# A minibinder against the serralysin C-terminal domain

The target was the C-terminal domain of a Pseudomonas M10 peptidase, serralysin.

Target sequence: MSLFTLNPVSPRQDVPDPLVNFNGTTGNDYIVGNAQDNRIVGGGGHDLLLGGTGNDTLRAGNKASSLYGGAGDDLLIGGRGSDHLNGGDGEDRLNGRAGDDILVGGPGLDWLVGGPGRDTFLYRDISDSIPESADWIVDFVSGKDKIDLSALTHGSGLTYVEKFTGQSREAVLGYDLTVDFDGDGVADFRVMTVGQAVQTDIVA

Starting binder sequence: DKKILKKVKKEVKKVFKKLDKELDKKKGAPKKEYREYGNRQIKNAAKEINKLKKKYKGQSDRAKDHLTDAMTNLGWVIKEVQ

Computed backbone of the complex, before any changes:
Amino acid sequence: MSLFTLNPVSPRQDVPDPLVNFNGTTGNDYIVGNAQDNRIVGGGGHDLLLGGTGNDTLRAGNKASSLYGGAGDDLLIGGRGSDHLNGGDGEDRLNGRAGDDILVGGPGLDWLVGGPGRDTFLYRDISDSIPESADWIVDFVSGKDKIDLSALTHGSGLTYVEKFTGQSREAVLGYDLTVDFDGDGVADFRVMTVGQAVQTDIVA
Amino acid sequence: DKKILKKVKKEVKKVFKKLDKELDKKKGAPKKEYREYGNRQIKNAAKEINKLKKKYKGQSDRAKDHLTDAMTNLGWVIKEVQ
């Protein structure tokens, strides 16, 4: 489901300078932050919240919402609905809460909490979770949650190995998930998990 | 609900106090050693919070939310360790 499918009728509201706090209504809201460190609360309804630049805090209500941090170190908190959270650039903290959520950390070291439900941790670029600044998924539940790397493998899958042999798309799934996408024998992708993932939890 | 939330807040505070104490033990270590030790301590803290989630399951929605928020708050500690 696309972003614009979720919010076709709500008019855009920009947080006006010099305000940093903005509260939506009980209805569906489309709110865009300014360049400051904003605190945006969607309220009720199905909300679309964009932080923009700055270190923003975005909080959805209890219906399915889309939260985009943008640039900066952002805090994105879903509600009880099935939410889509995208941290963007920077070191972000994403908390899906209840519901079946989709969490995209983006580039940078991100902290991802799916919460209760069947959550998807989606990776669209290898650089989103490099070994030196790997994302943390701190409440992973095997058999419920998924780590989705299919955009990186283009659906071609991974070859699970004990040690890298220098072939592309080799993965070591031990204490953490590491992948050698470029085939040079060194991991270029790493995800830290609390809660042991198994191969059937990885979509590739 | 209020009594359970107060108890959960107290237990979460203990988890973070222990984490801070463990990290202090290695503050002088080389960066890579400190990071790896810190990562292990952060994983232990997350496991403790998950145990609290199980212990208080179904007892208070506000306590459940507080425990989920506590997981997010580990992000600040992770940032300081890296």

Every structure and binding effect here was computed, and none was measured.

## Helix 3 and the target's strands

Let's begin on the binder's third helix, with T72→Y. The threonine lay against target N95 and hydrogen-bonded to it. Set against the starting design, our first reference, this variant's predicted affinity came out behind. It could not be placed on the target with confidence, so we can only infer that a small polar group suited N95 better than a large ring.

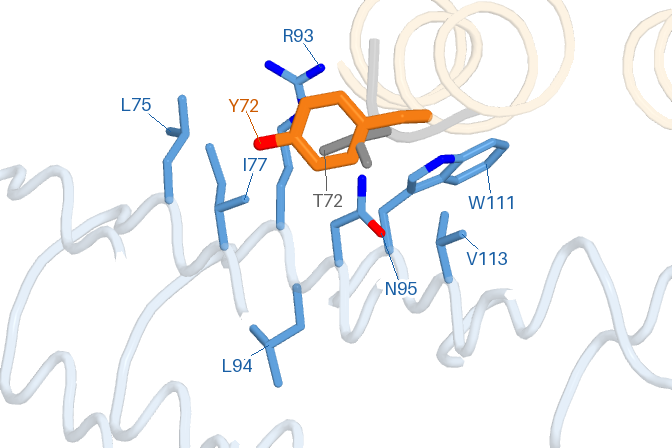
T72→Y near target R93, N95 and V113, with the old side chain gray, the new one orange and the target's residues blue. These views use one predicted model apiece and draw its polar contacts as dashes; the text follows the consensus of the predictions, so the two can differ.

K79→L replaced a binder lysine that formed a salt bridge with target D73. Following this substitution, the binder was expected to hold the target less tightly. No reliable arrangement emerged, but leucine cannot pair with an aspartate, and the missing charge was a plausible cause.

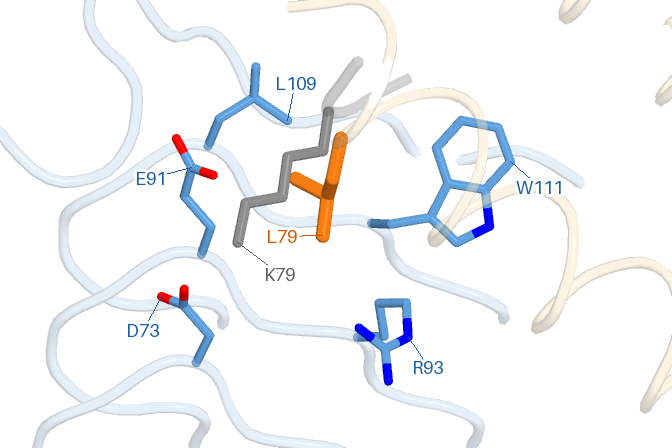
K79→L among target D73, E91 and R93.

Now consider G75→Q, at a binder glycine that only grazed target R93 and W111. Predicted affinity was lower than the reference's. The modelled complex was too uncertain to explain why, although glutamine may have brought a polar group into the interface without a partner.

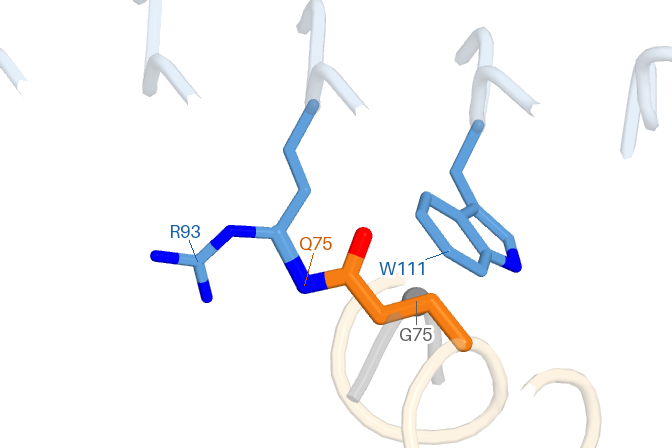
G75→Q beside target R93 and W111.

I78→H changed a binder isoleucine resting on two target tryptophans, W111 and W136. Computed target engagement improved greatly, and this variant became the reference. Histidine kept both contacts, reached target L109 and hydrogen-bonded to W136. A flat ring able both to pack and to hydrogen-bond probably suited this aromatic patch. Elsewhere, binder N50 came against target D139, while binder K43 lost its salt bridge to target D176.

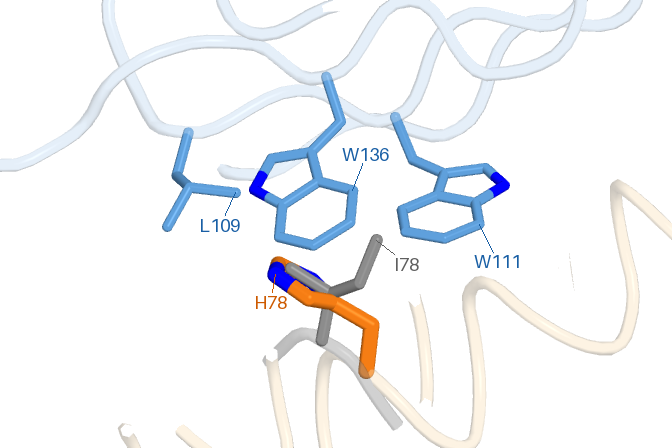
I78→H with target L109, W111 and W136.

## Charged positions on helices 2 and 3

On helix 2, K43→R replaced a binder lysine that now leaned only on target W136. Its predicted affinity came out about even with the reference, so lysine stayed. Arginine kept that contact, paired with target D176 and hydrogen-bonded to the backbone of target T193. Notice that these extra bonds brought no clear benefit, perhaps because they competed with water.

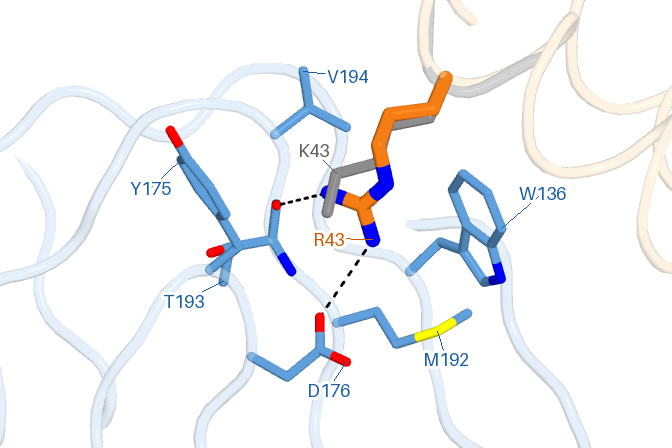
K43→R near target W136, D176 and T193.

D69→H removed the binder aspartate that formed a salt bridge with target R97. With this substitution, the binder was predicted to bind far less tightly. There was no trustworthy structure to inspect, but a mostly neutral ring would be a poor substitute for a carboxylate beside arginine.

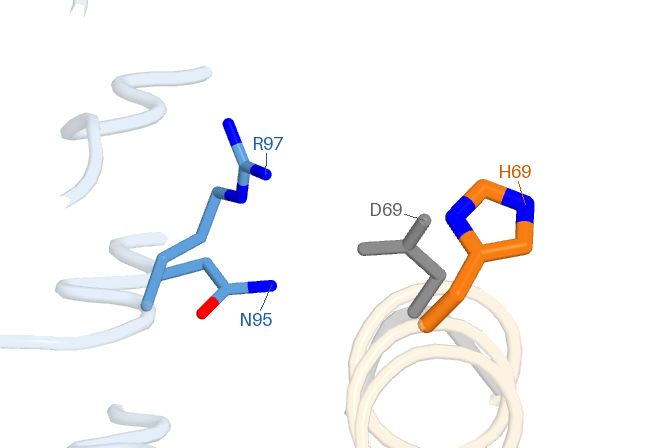
D69→H beside target N95 and R97.

## Around target V113 and W111, and along helix 3

K64→E/M71→A changed two binder residues together. The lysine had touched target P116, while the methionine lay on target V113 and V138 and made a backbone hydrogen bond with W111. Predicted affinity was higher, and both substitutions entered the reference.

Binder E64 had no steady partner in this model, and A71 kept the backbone bond and the V113 contact. Binder D61, D65 and T72 gained packing against target R80, R97 and N95, respectively. A smaller residue at 71 may have let the helix settle, but we cannot credit either substitution alone.

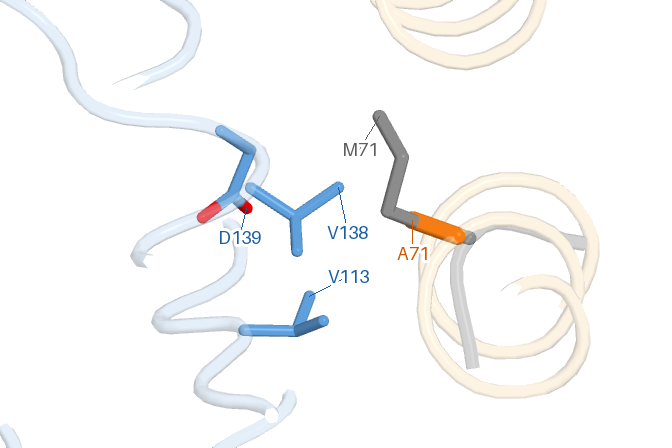
M71→A with target V113, V138 and D139.

In I42→V/G75→L, the binder's isoleucine had rested on target W111 and W136, and its glycine had brushed R93 and W111. Modelled engagement fell sharply relative to the reference, and the binder's placement became uncertain. Reduced packing at 42 or an awkward leucine at 75 could each have contributed.

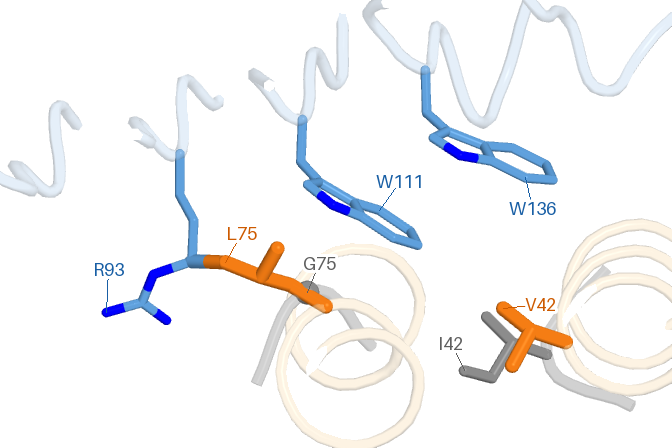
I42→V/G75→L near target R93, W111 and W136.

R62→K exchanged a binder arginine that had no lasting contact with the target. Predicted affinity came out roughly level with the reference, which was retained. Lysine found no partner either, as you might expect when a similar residue goes into an unengaged position.

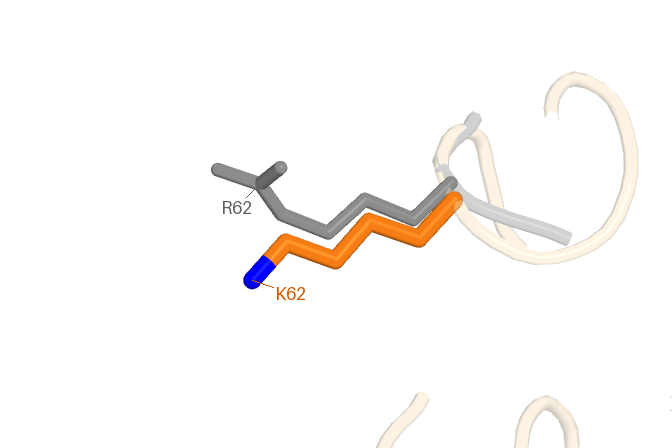
R62→K, with no target residue near enough to draw.

Next came T68→A/A71→F. Binder T68 had lightly touched target N95, R97, V113, G115 and P116, while A71 sat on V113 with its backbone bond to W111. After these substitutions, the binder was expected to bind much more weakly.

Binder A68 made a backbone hydrogen bond with target N95, and F71 added contacts with V138 and D139. However, binder D69 lost its hydrogen bond to N95, and T72 lost its packing there. The ring may have displaced the helix, though the pair left the cause open.

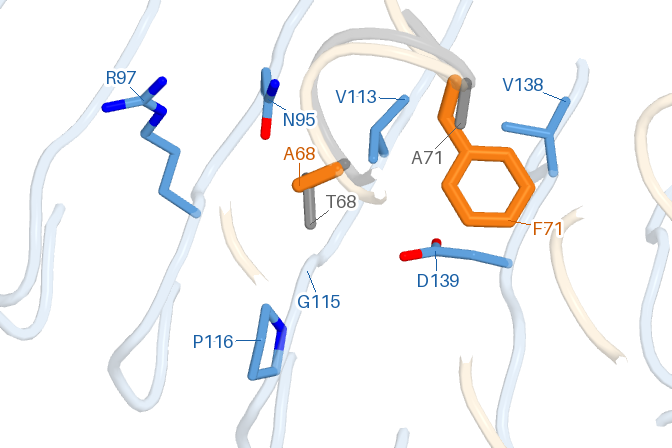
T68→A/A71→F among target N95, V113, V138 and D139.

A71→W changed only that binder alanine on target V113. Predicted affinity was far lower than the reference's. Tryptophan kept the alanine's contacts and reached target V138 and D139, but binder N50 and K53 lost their hold on D139, and binder D61 no longer packed against target R80. The likely lesson is that a bulky ring here made its own contacts at the expense of others.

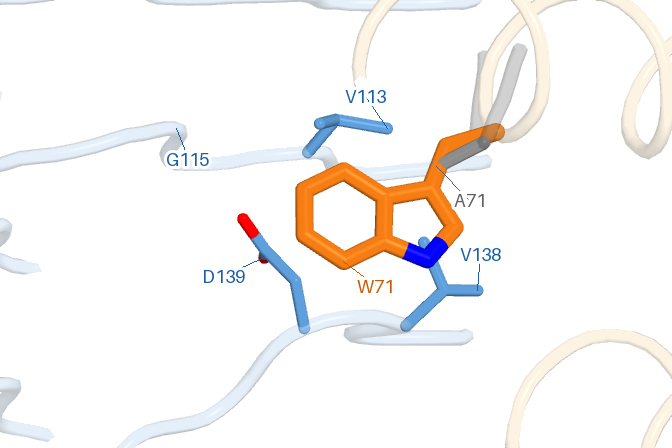
A71→W with target V113, G115, V138 and D139.

A71→I/G75→W replaced the same alanine along with the binder glycine that skimmed target R93 and W111. Computed engagement was comparable to the reference, and neither substitution was kept. Isoleucine added target V138, tryptophan lay against R93 and W111, and binder K79 switched its salt bridge from target D73 to E91. Binder L74 lost its contact with W111, so gains and losses may have cancelled. Position 75 could evidently hold a large residue in this setting.

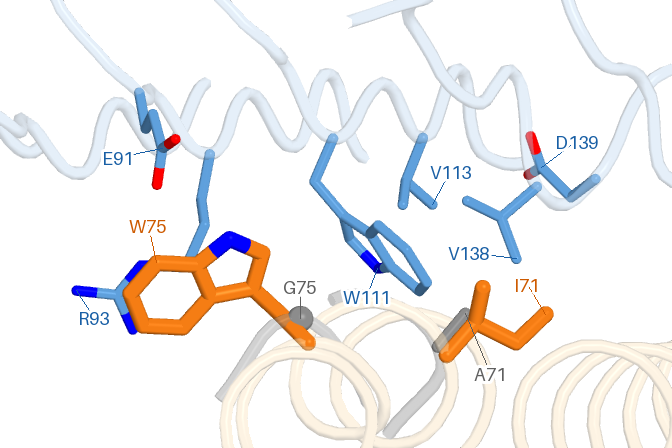
A71→I/G75→W near target R93, W111, V113 and V138.

## The polar surface at target R80, R93 and N95

W76→V replaced a binder tryptophan lying against target R93. Set against the reference, its predicted affinity came out ahead, and valine was carried forward. Valine touched the same arginine, so the contacts did not explain the gain. Perhaps the smaller side chain was simply easier to accommodate.

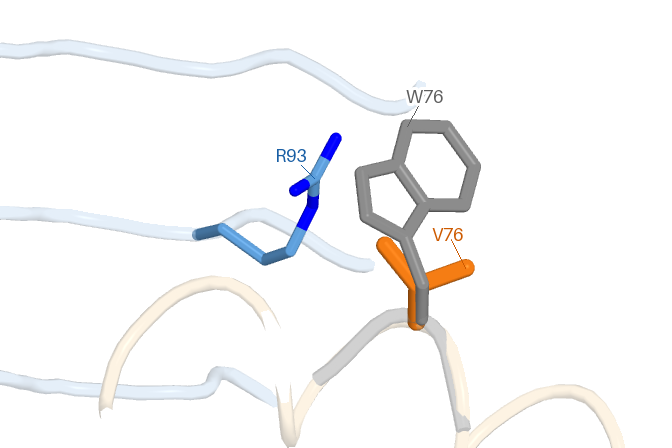
W76→V beside target R93.

T68→S trimmed the binder threonine that sat loosely by target N95, R97, V113, G115 and P116. This binder was predicted to bind about as tightly as the reference and was not adopted. Serine kept those light contacts except R97. Elsewhere, binder T72 gained target R93, and binder H78 lost its hydrogen bond to target W136. The threonine's methyl group apparently mattered little overall.

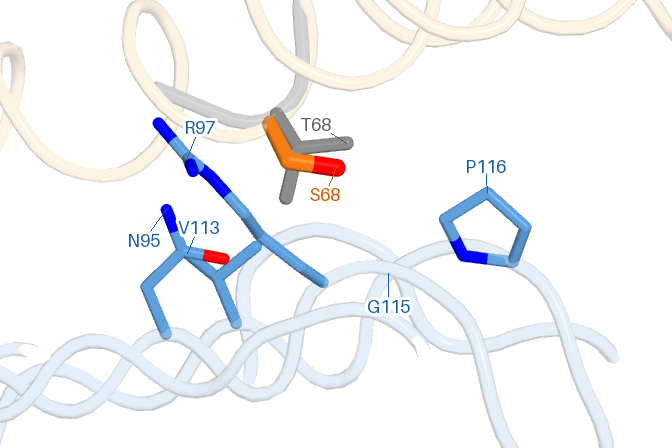
T68→S among target N95, R97, V113 and P116.

D61→K/D69→A removed two binder acids. D61 had packed against target R80 and made a backbone hydrogen bond with it, while D69 had bonded to target N95 and paired with R97. Predicted affinity was lower than the reference's. Lysine still touched R80, but alanine only brushed N95. Losing D69's polar bonds or placing a positive charge beside R80 could each explain the decline.

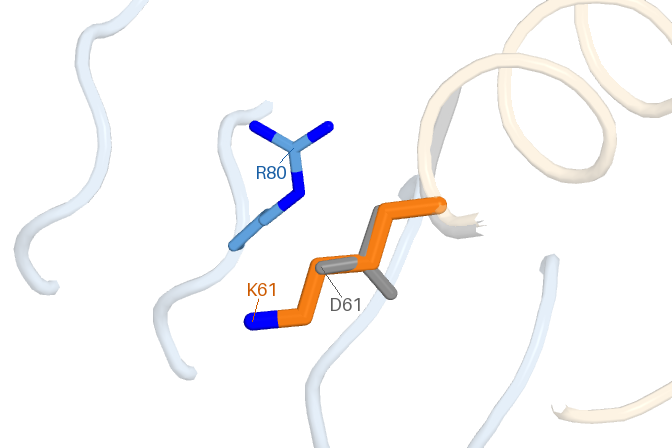
D61→K beside target R80.

A71→I/T72→F changed the binder alanine on target V113 and the threonine bonded to target N95. Modelled engagement was reduced relative to the reference. Isoleucine again reached target V138, and phenylalanine spread over target I77, R93, L94, N95 and V113 without the hydrogen bond. Together with the earlier tyrosine, this suggested that aromatic bulk was a poor trade for threonine, although isoleucine may have shared the cost.

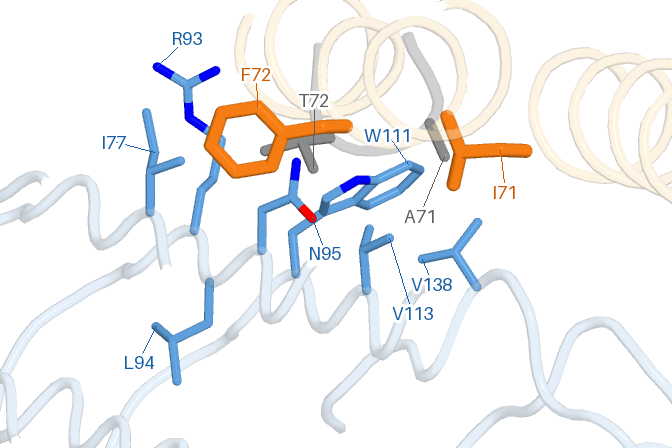
A71→I/T72→F with target I77, R93, N95, V113 and V138.

## Helix 2 near target W136 and V194

In N39→R/D69→E, the binder's asparagine had rested on target W136, and its aspartate had engaged target N95 and R97. Predicted affinity came out about even, leaving the reference unchanged. Arginine kept W136 and added target M192, but approached the like charge of R190. Glutamate only grazed N95, which gained a hydrogen bond from binder T68. Such compensation, or the retained negative charge, may have made the lost salt bridge tolerable.

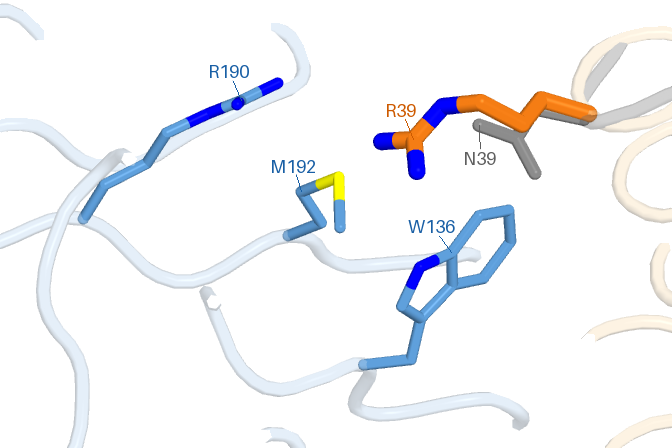
N39→R near target W136, R190 and M192.

K47→L replaced a binder lysine that scarcely reached target V194. The resulting binder was expected to bind about as tightly as the reference, so lysine remained. Both L47 and binder K43 now rested on V194, but this added packing apparently contributed little.

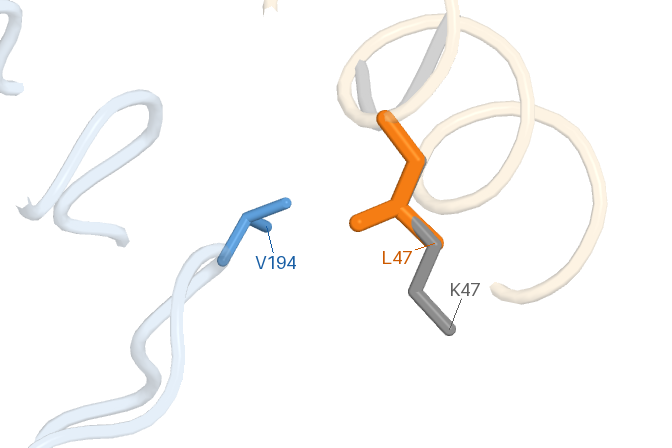
K47→L beside target V194.

## The whole interface

The best design carried K64→E/M71→A/W76→V/I78→H. Its predicted binding was far better than the starting design's, and its interface was modelled with confidence.

Final binder sequence: DKKILKKVKKEVKKVFKKLDKELDKKKGAPKKEYREYGNRQIKNAAKEINKLKKKYKGQSDRAEDHLTDAATNLGVVHKEVQ

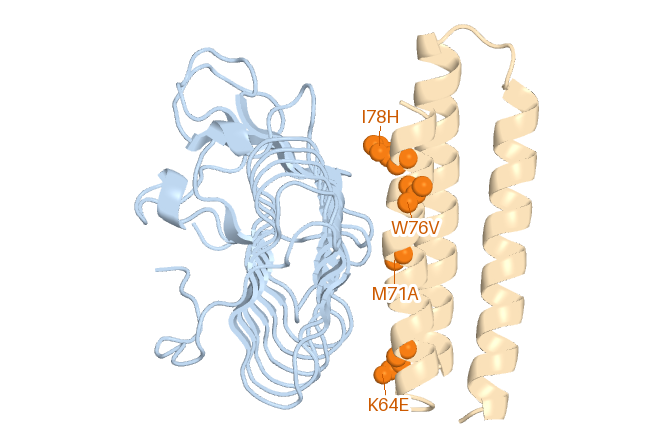
The final complex, with the target pale blue, the binder pale orange and the side chains that differ from the start as orange spheres.

So what did this target want? Most clearly, the predictions favored histidine at binder position 78, against target L109, W111 and W136. They also favored compact residues nearby: valine at 76 on target R93, and alanine at 71 on target V113. That alanine arrived together with binder E64, which touched target P116 in the final model.

Around these, the predictions favored polar partners: threonine at 72 for target N95, an acid at 69 near target R97, and lysine at 79 for target D73. Helix 2 completed the interface, with binder N39, I42 and K43 on the target's tryptophans, A46 on target V194, and N50 and K53 at target D139.

The predictions argued against aromatic rings at binder positions 71 and 72, and against removing the charge at 69 or 79. No variant that replaced glycine at 75 came out ahead, although tryptophan was tolerated in one pairing. Extra contacts alone were a poor guide, and the predictions tended to favor side chains that fitted while preserving the binder's polar bonds.